# Fitting an antibody to an arginine-bearing loop of 1,4-dihydroxy-6-naphthoate synthase

An arginine, flanked by a glycine and a tryptophan, marked the loop at the heart of this site on 1,4-dihydroxy-6-naphthoate synthase from Paenibacillus. The binder was an antibody Fv, with VH and VL each numbered sequentially. Nothing here was measured; every structure and every effect was predicted.

Target sequence: MLLDEIDLFCKMFIDTDAGYEEVAQYVSESIDGKRGRWVISSPCCAIYLRGNDEFDESKRLEHPCGFLFSRYYLDIEPNEGIDSYFYIACISKLLVDLRDSGCRAVAACDFEQMLT

Starting design: VH: EVKLHQSGAELVNPGASVKISCKAPGYTSTVLILEWVKQRPGHGLEWIGEIDVYKGETNYNEKFKDKATFTADTSSNTAYMQLSSLTSDDSAVYYCAKSPTYYWGQGTTVTVSS VL: DIELTQSPSSMYASLGERVTITCKASQDVSEVLNWFQQKPGKSPKTLIYHSDFLKDGVPSRFSGSGSGQDYSLIISSLEFEDMGIYYCLQDYADPATFGGGTKLELK

Co-folded model of the target and the binder:
């Protein structure tokens, strides 16, 4: 797989009853991020935590596409010049940490099979 | 690296409006948040607000809420700032910048004739 | 609004000197503080973002540090091209706010 040709942008859906501030804290702690007005920035990436306009409490637990109706999602982009393997490892850690915090997390990106 | 192109200098009458553009040609990410910043001659920098070009969401400094209006054209990666009811205090260089690391445009000078 | 107080407002320094510019916030900004350099007639140029992340392409003689309310930009060995005005910005809370600037001149 040629990482230079893969879009490293990642969207990660987060299903949880936790509030925005609590989720932002989970994310910032996972990536050693610094939380700004719109963005959580770390050495590897910039993460935008968003409320999902498609959120639907009745649909969010449905299989196989319920994750699309999760309360939140992250838009994640790599920092300029970052090593692609280091970035993907950061996303993998984030995914695991969110799940360990009790969230249902699903990554939607071109490198899903490289995530833990 | 993001390169931002702003529209050219404006000389305008008091009371008029002006619309400044900021374009990110060739930008291919799905997140484009552009900041607007004012610098008066001999003064520092003031944050006016920001727009998420692709979602259309805006956030204004309350000081500028009645002065500035942001719009965007997602198909051309362009943000616009309209300044209304111009006075001499609006004479400044206006910058756009891409957050969060602030890649800056070249600036647009607005001069309000007196 | 969070006020940022830069010190000094202006200074002279010699080539090769270590220069420190400070930015004090009126409340905790959790390291979400950026540093910019601006030369006459030019756009600002980002040096440091989020307190200590050096922007790609910026010389390694520039560094940032700080936490809470107290932040510093450091030039380890001043070069001629480092003359200009330096600004901090807190990007932590709405509205984002800039410091008043520090003018750096060659002695």
């Amino acid at each position: 797989m040629l990482l230079d040709e893969i879009d490293l942008f990642c969207k990660m859906f987060i299903d949880t009853d936790a509030g925005y501030e609590e989720v932002a804290q989970y994310v910032s702690e996972s990536i050693d991020g610094k939380r700004g007005r719109w963005v959580i920035s770390s050495p590897c990436c910039a993460i935008y935590l968003r409320g999902n306009d498609e959120f639907d409490e009745s649909k969010r637990l449905e299989h196989p596409c319920g994750f699309l109706f999760s309360r939140y999602y992250l838009d994640i982009e790599p920092n300029e010049g970052i090593d692609s393997y280091f970035y993907i490892a950061c996303i993998s850690k984030l995914l695991v940490d969110l799940r360990d915090s009790g969230c249902r997390a699903v990554a939607a990106c071109d490198f899903e099979q490289m995530l833990t | 690296e993001v390169k931002l192109h702003q529209s050219g200098a404006e000389l305008v009458n008091p009371g008029a409006s002006v619309k400044i553009s900021c374009k990110a040609p060739g930008y291919t990410s799905t997140v484009l948040i552009l900041e607007w910043v004012k610098q008066r001659p001999g003064h520092g920098l003031e944050w006016i607000g920001e727009i998420d070009v692709y979602k259309g969401e805006t956030n204004y400094n309350e000081k500028f809420k009645d002065k500035a209006t942001f719009t965007a054209d997602t198909s051309s990666n362009t943000a616009y700032m309209q300044l209304s009811s111009l006075t001499s205090d609006d004479s400044a260089v206006y910058y756009c910048a891409k957050s969060p690391t602030y890649y800056w445009g070249q600036g647009t000078t607005v001069t309000v004739s007196s | 609004d969070i006020e940022l107080t830069q010190s000094p407002s202006s200074m002279y320094a010699s080539l090769g000197e270590r220069v420190t510019i400070t930015c004090k916030a009126s409340q905790d900004v959790s390291e979400v503080l950026n540093w910019f350099q601006q030369k006459p007639g030019k756009s600002p140029k980002t040096l440091i973002y989020h307190s200590d992340f050096l922007k790609d392409g910026v010389p390694s003689r520039f560094s940032g540090s700080g936490s809470g309310q107290d932040y510093s930009l450091i030039i380890s060995s001043l070069e001629f091209e480092d003359m200009g005005i330096y600004y901090c910005l807190q990007d932590y809370a709405d509205p984002a706010t800039f410091g008043g600037g520090t003018k750096l001149e060659l002695k």

That arginine, target R37, began in salt bridges with VH E35, VH E50, VL D91 and VL D94. Target K34 paired with VL E31 and VL D52, and target E77 with VH K98. Each variant was built on the working design, the best so far, and compared with it.

## 1. VL F53T, D91S and A93V

Per the model, VL F53T, D91S and A93V together probably lowered affinity. In CDR-L2, the phenylalanine had rested against target K34, S42 and P43, whereas threonine found no lasting partner. In CDR-L3, serine offered target R37 a hydrogen bond but no salt bridge, and position 93 stayed peripheral. Lost packing and lost charge pairing could both have contributed.

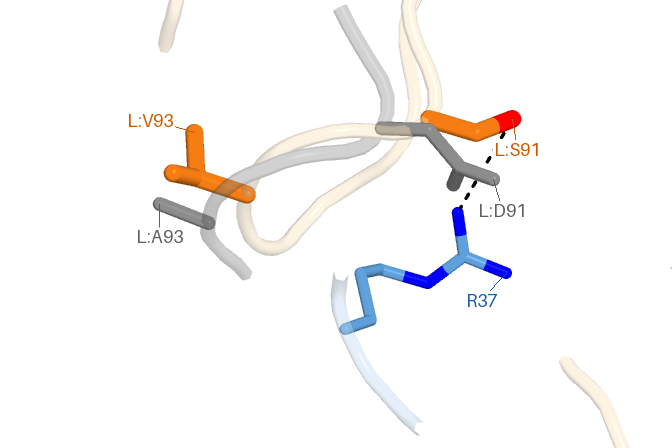
VL D91S and A93V beside target R37, with old side chains gray, new ones orange and target residues blue. Each close-up shows one of several predicted models, with close polar atoms joined by dashes; the text follows the consensus of the predictions, so the two can differ.

## 2. VL H50N

The VL H50N variant, set against the working design, was a stronger predicted binder. Histidine had lain against target K34 and S41, with a backbone hydrogen bond to K34. Asparagine kept the K34 packing and hydrogen-bonded to both the side chain and backbone of S41. An amide suits a serine partner, which may have outweighed the loss of the VL D52 salt bridge to target K34. The replacement was carried forward.

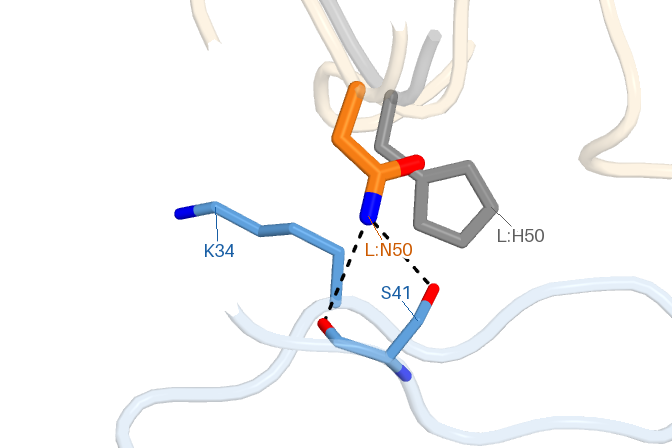
VL H50N with target K34 and S41.

## 3. VL D56N

With VL D56N, predicted binding held about level. Both aspartate and asparagine at this CDR-L2 position only grazed target E80 and G81, perhaps too distantly for the charge to matter. The working design kept its aspartate.

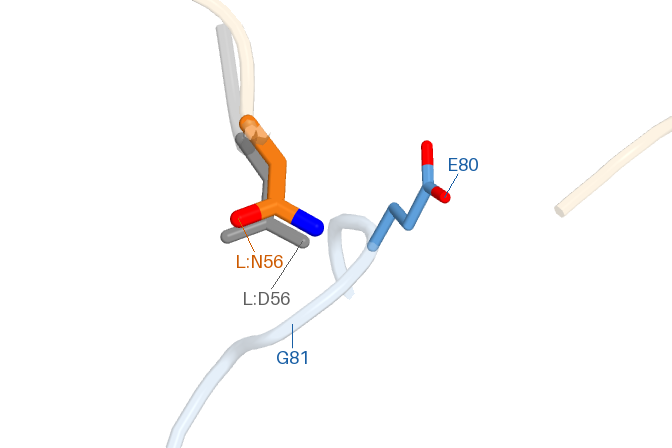
VL D56N near target E80 and G81.

## 4. VH E50R and T101Q, VL N50H

For VH E50R and T101Q with VL N50H, the computed change in binding was a decrease. In CDR-H2, arginine still touched target W38, but put a positive charge beside target R37 in place of a salt bridge. VL histidine gave up the hydrogen bonds to target S41, while the CDR-H3 glutamine gained one to target N79. No single replacement could be blamed, and none was kept.

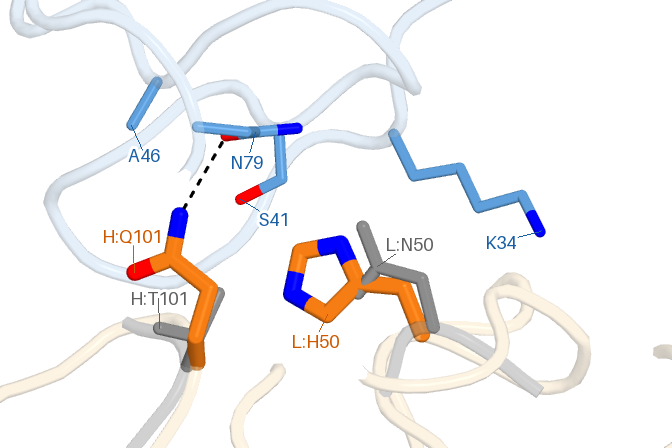
VL N50H and VH T101Q with target K34, S41, A46 and N79.

## 5. VL S30E, E31A and N50H

Adding VL S30E, E31A and N50H was expected to make binding weaker. In CDR-L1, alanine at 31 still touched target K34 but could not form a salt bridge, and the new glutamate at 30 hardly reached that lysine. The hydrogen bonds from VL position 50 to target S41 also disappeared. Moving an acid one position along apparently did not preserve its role.

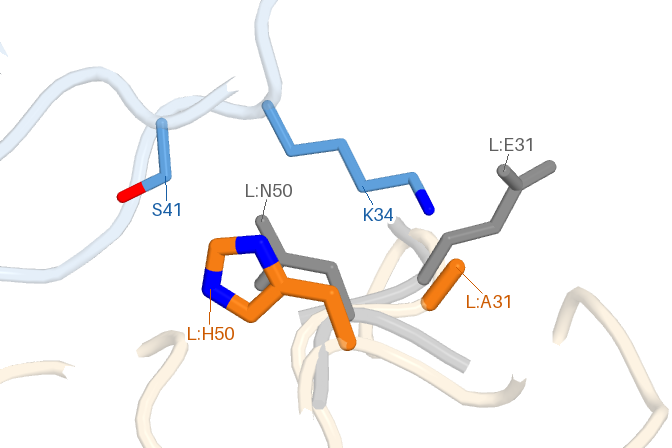
VL N50H and E31A with target K34 and S41.

## 6. VH E50R, VL N50H and Y92W

Per the model, VH E50R with VL N50H and Y92W probably boosted affinity. The CDR-L3 tyrosine had only skimmed target R35, G36 and R37; tryptophan lay against R37 and formed a backbone hydrogen bond with it. A broad aromatic ring is a good surface for an arginine. VL H50 now hydrogen-bonded to the backbone of target R35, although VH R50 again brought like charge near target R37.

Variant 4 had shared both position-50 replacements, which pointed toward the tryptophan, but it had also carried VH T101Q, so the credit remained uncertain. All three replacements entered the working design.

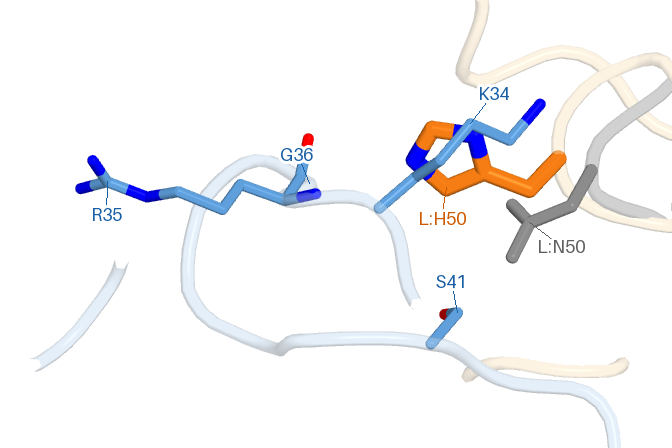
VL N50H with target K34, R35, G36 and S41.

## 7. VH K55L and P100A, VL D91N

The variant with VH K55L, VH P100A and VL D91N was a far weaker predicted binder than the working design. The CDR-H3 proline had sat against target V39 and A46, a small nonpolar patch that alanine scarcely reached. Leucine removed a like charge near target R50, and asparagine hydrogen-bonded to target R37, but the VL D52 salt bridge to target K34 was lost. Losing the proline's fit and rigidity was one plausible cause.

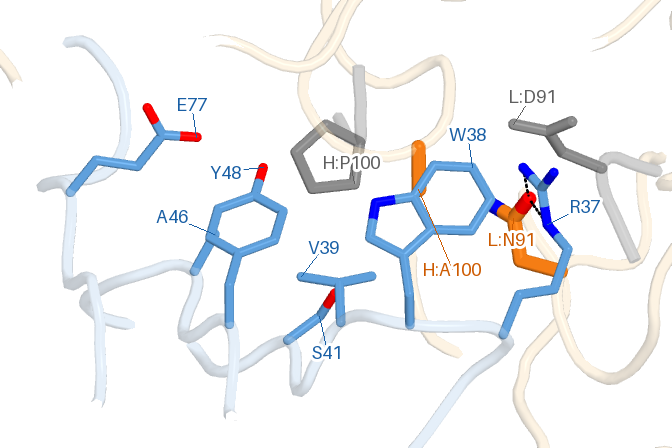
VH P100A and VL D91N with target R37, W38, V39 and A46.

## 8. VL F53Y

With VL F53Y, predicted binding worsened sharply. Phenylalanine had nestled among target G33, K34, S41, S42 and P43. Tyrosine lost the G33 contact, and the neighboring VL Y49 and H50 stopped packing against target S41. The extra hydroxyl may have disturbed a close fit shared by several residues.

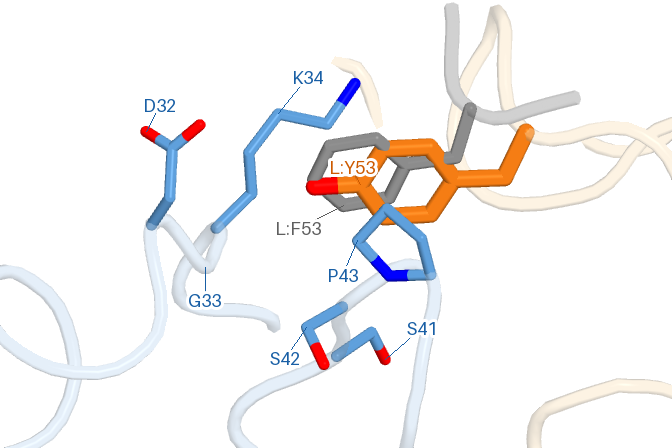
VL F53Y among target G33, K34, S41, S42 and P43.

## 9. VH K55E, VL S51T and F53Y

For VH K55E with VL S51T and F53Y, the calculation gave a large decrease in binding. The glutamate formed no salt bridge with target R50, and threonine, like serine, merely brushed target K34. Tyrosine hydrogen-bonded to the backbone of target S41, but the same G33 and S41 packing was lost as in variant 8, suggesting a shared cause.

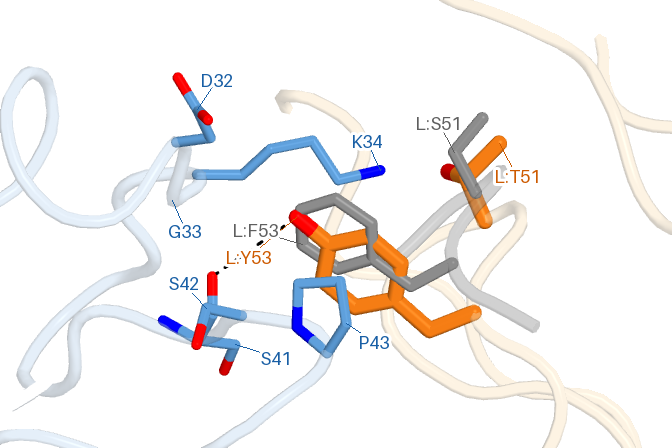
VL F53Y and S51T with target G33, K34, S41, S42 and P43.

## 10. VH K98R

Introducing VH K98R was expected to weaken binding. Both lysine and arginine at this CDR-H3 position formed a salt bridge with target E77, so the contacts did not explain the difference. Lysine stayed.

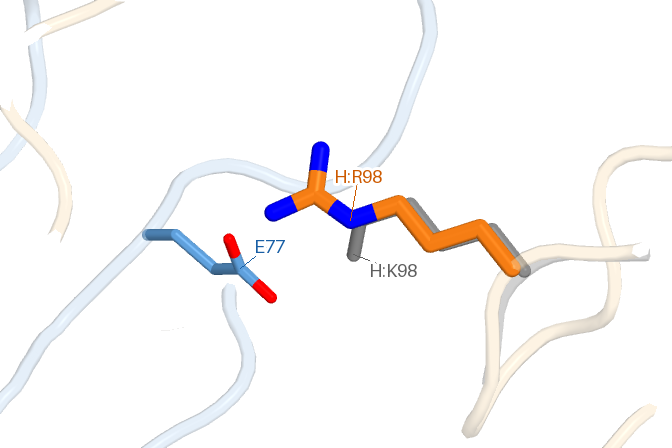
VH K98R beside target E77.

## 11. VH Y54P and T101Q, VL W92Y

According to the model, VH Y54P and T101Q with VL W92Y probably lowered affinity a great deal. Returning to tyrosine removed the packing and backbone hydrogen bond with target R37. Glutamine again reached target N79, while neither residue at VH 54 held the target. The looser grip on R37 may have mattered, though proline could also have strained CDR-H2.

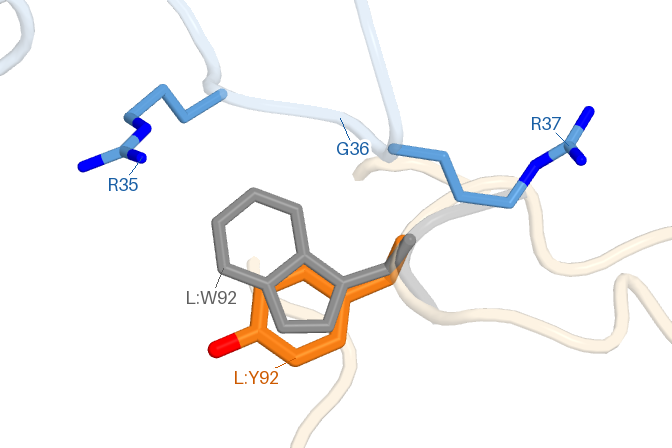
VL W92Y with target R35, G36 and R37, the earlier binder superimposed on the new pose.

## 12. VH S29N, VL Y49L and F53Y

The variant combining VH S29N with VL Y49L and F53Y was a much weaker binder in the prediction. Position 29 in CDR-H1 still touched target F9. The framework tyrosine VL Y49 had packed against target S41 and S42 and hydrogen-bonded to N79 and the S42 backbone. Leucine, shorter and without a hydroxyl, kept none of this. VL position 53 also lost its hold and the binder shifted, suggesting that these two rings had helped to anchor it.

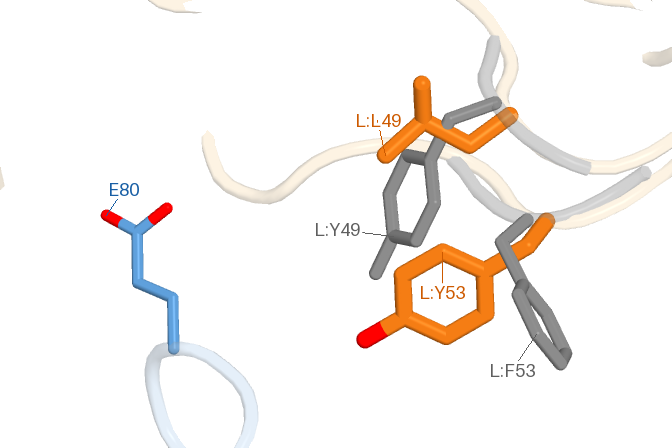
VL F53Y and Y49L with target E80, the earlier binder overlaid on the new pose.

## 13. VL W92D

With VL W92D, modelled binding was roughly unchanged. Aspartate lost the packing against target R37 but retained the backbone hydrogen bond, and neighboring VL D91 gained a salt bridge and a backbone hydrogen bond to that arginine. Charge pairing seemingly made up for the missing ring. The working design kept tryptophan.

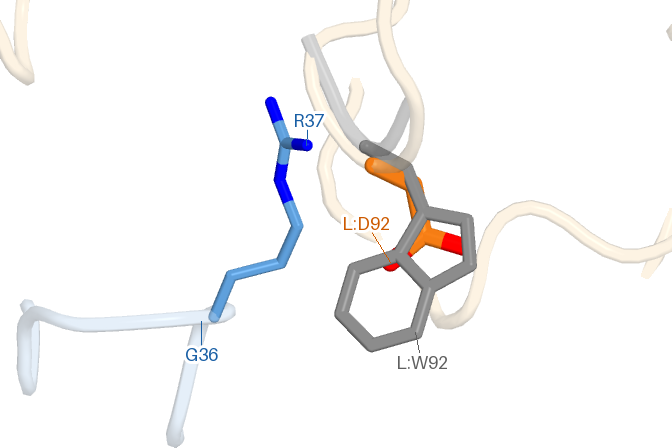
VL W92D beside target G36 and R37.

## 14. VL D56N

For VL D56N, the computed change in binding was an increase. Aspartate had touched target G81; asparagine also reached I82 and hydrogen-bonded to the E80 backbone. An amide can donate such a bond and carries no charge to repel E80. The same replacement had been neutral in variant 3, where this position lay further from the target, so its value probably depended on the surrounding design. It was carried forward.

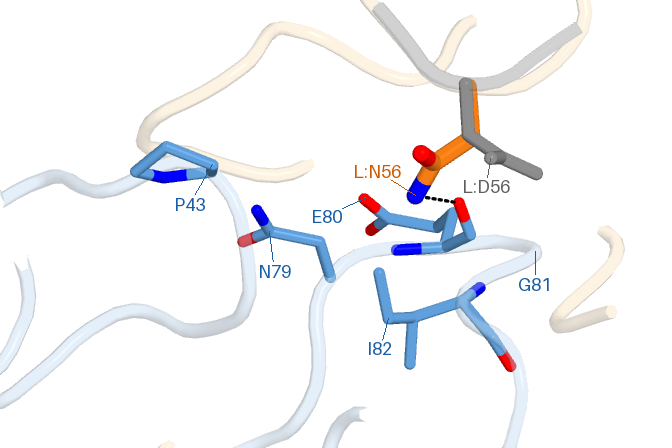
VL D56N with target E80, G81 and I82.

## 15. VL F53Y

Adding VL F53Y to the updated working design was expected to make binding weaker. Tyrosine gained a hydrogen bond to the backbone of target D32 but once more lost contact with G33. The new bond apparently did not repay the altered fit, and phenylalanine stayed.

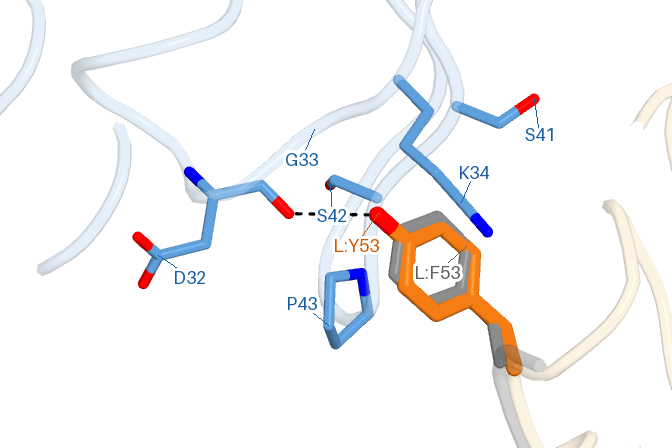
VL F53Y among target D32, G33, K34, S41, S42 and P43.

## The best design and what the target wants

Variant 14 was the best overall, with far better predicted binding than the start and a confidently modelled interface. It carried VH E50R, VL D56N and VL Y92W, while VL position 50 had returned to histidine.

Final design: VH: EVKLHQSGAELVNPGASVKISCKAPGYTSTVLILEWVKQRPGHGLEWIGRIDVYKGETNYNEKFKDKATFTADTSSNTAYMQLSSLTSDDSAVYYCAKSPTYYWGQGTTVTVSS VL: DIELTQSPSSMYASLGERVTITCKASQDVSEVLNWFQQKPGKSPKTLIYHSDFLKNGVPSRFSGSGSGQDYSLIISSLEFEDMGIYYCLQDWADPATFGGGTKLELK

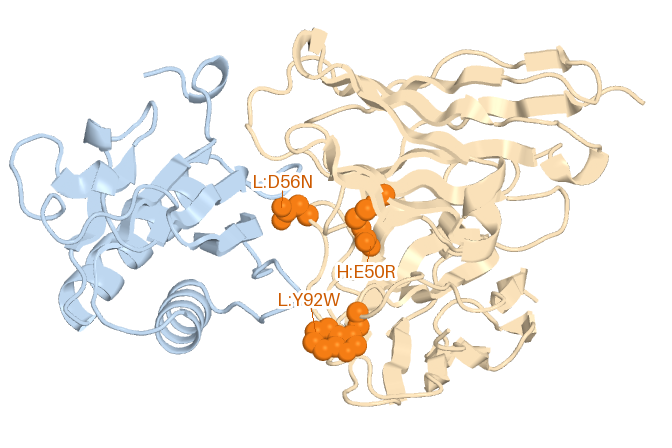
The final complex, with the target pale blue, the binder pale orange and side chains that differ from the start as orange spheres.

The predictions favored tyrosine at VL 49 and phenylalanine at VL 53 against the target's S41 to P43 loop, and a neutral amide at VL 56 once it could reach the backbone of target E80. Target R37 was served about equally by tryptophan or aspartate at VL 92, and the best design paired it with VL D94. That design also kept acids at VL 31 and 52 for target K34, and proline at VH 100 over target V39 and A46, though these were never tested singly. Nor was VH R50 shown to help by itself.

The clearest replacements to avoid were tyrosine at VL 53, which lowered predicted binding even when it added a hydrogen bond, and arginine at VH 98, where the predictions favored lysine as the partner for target E77.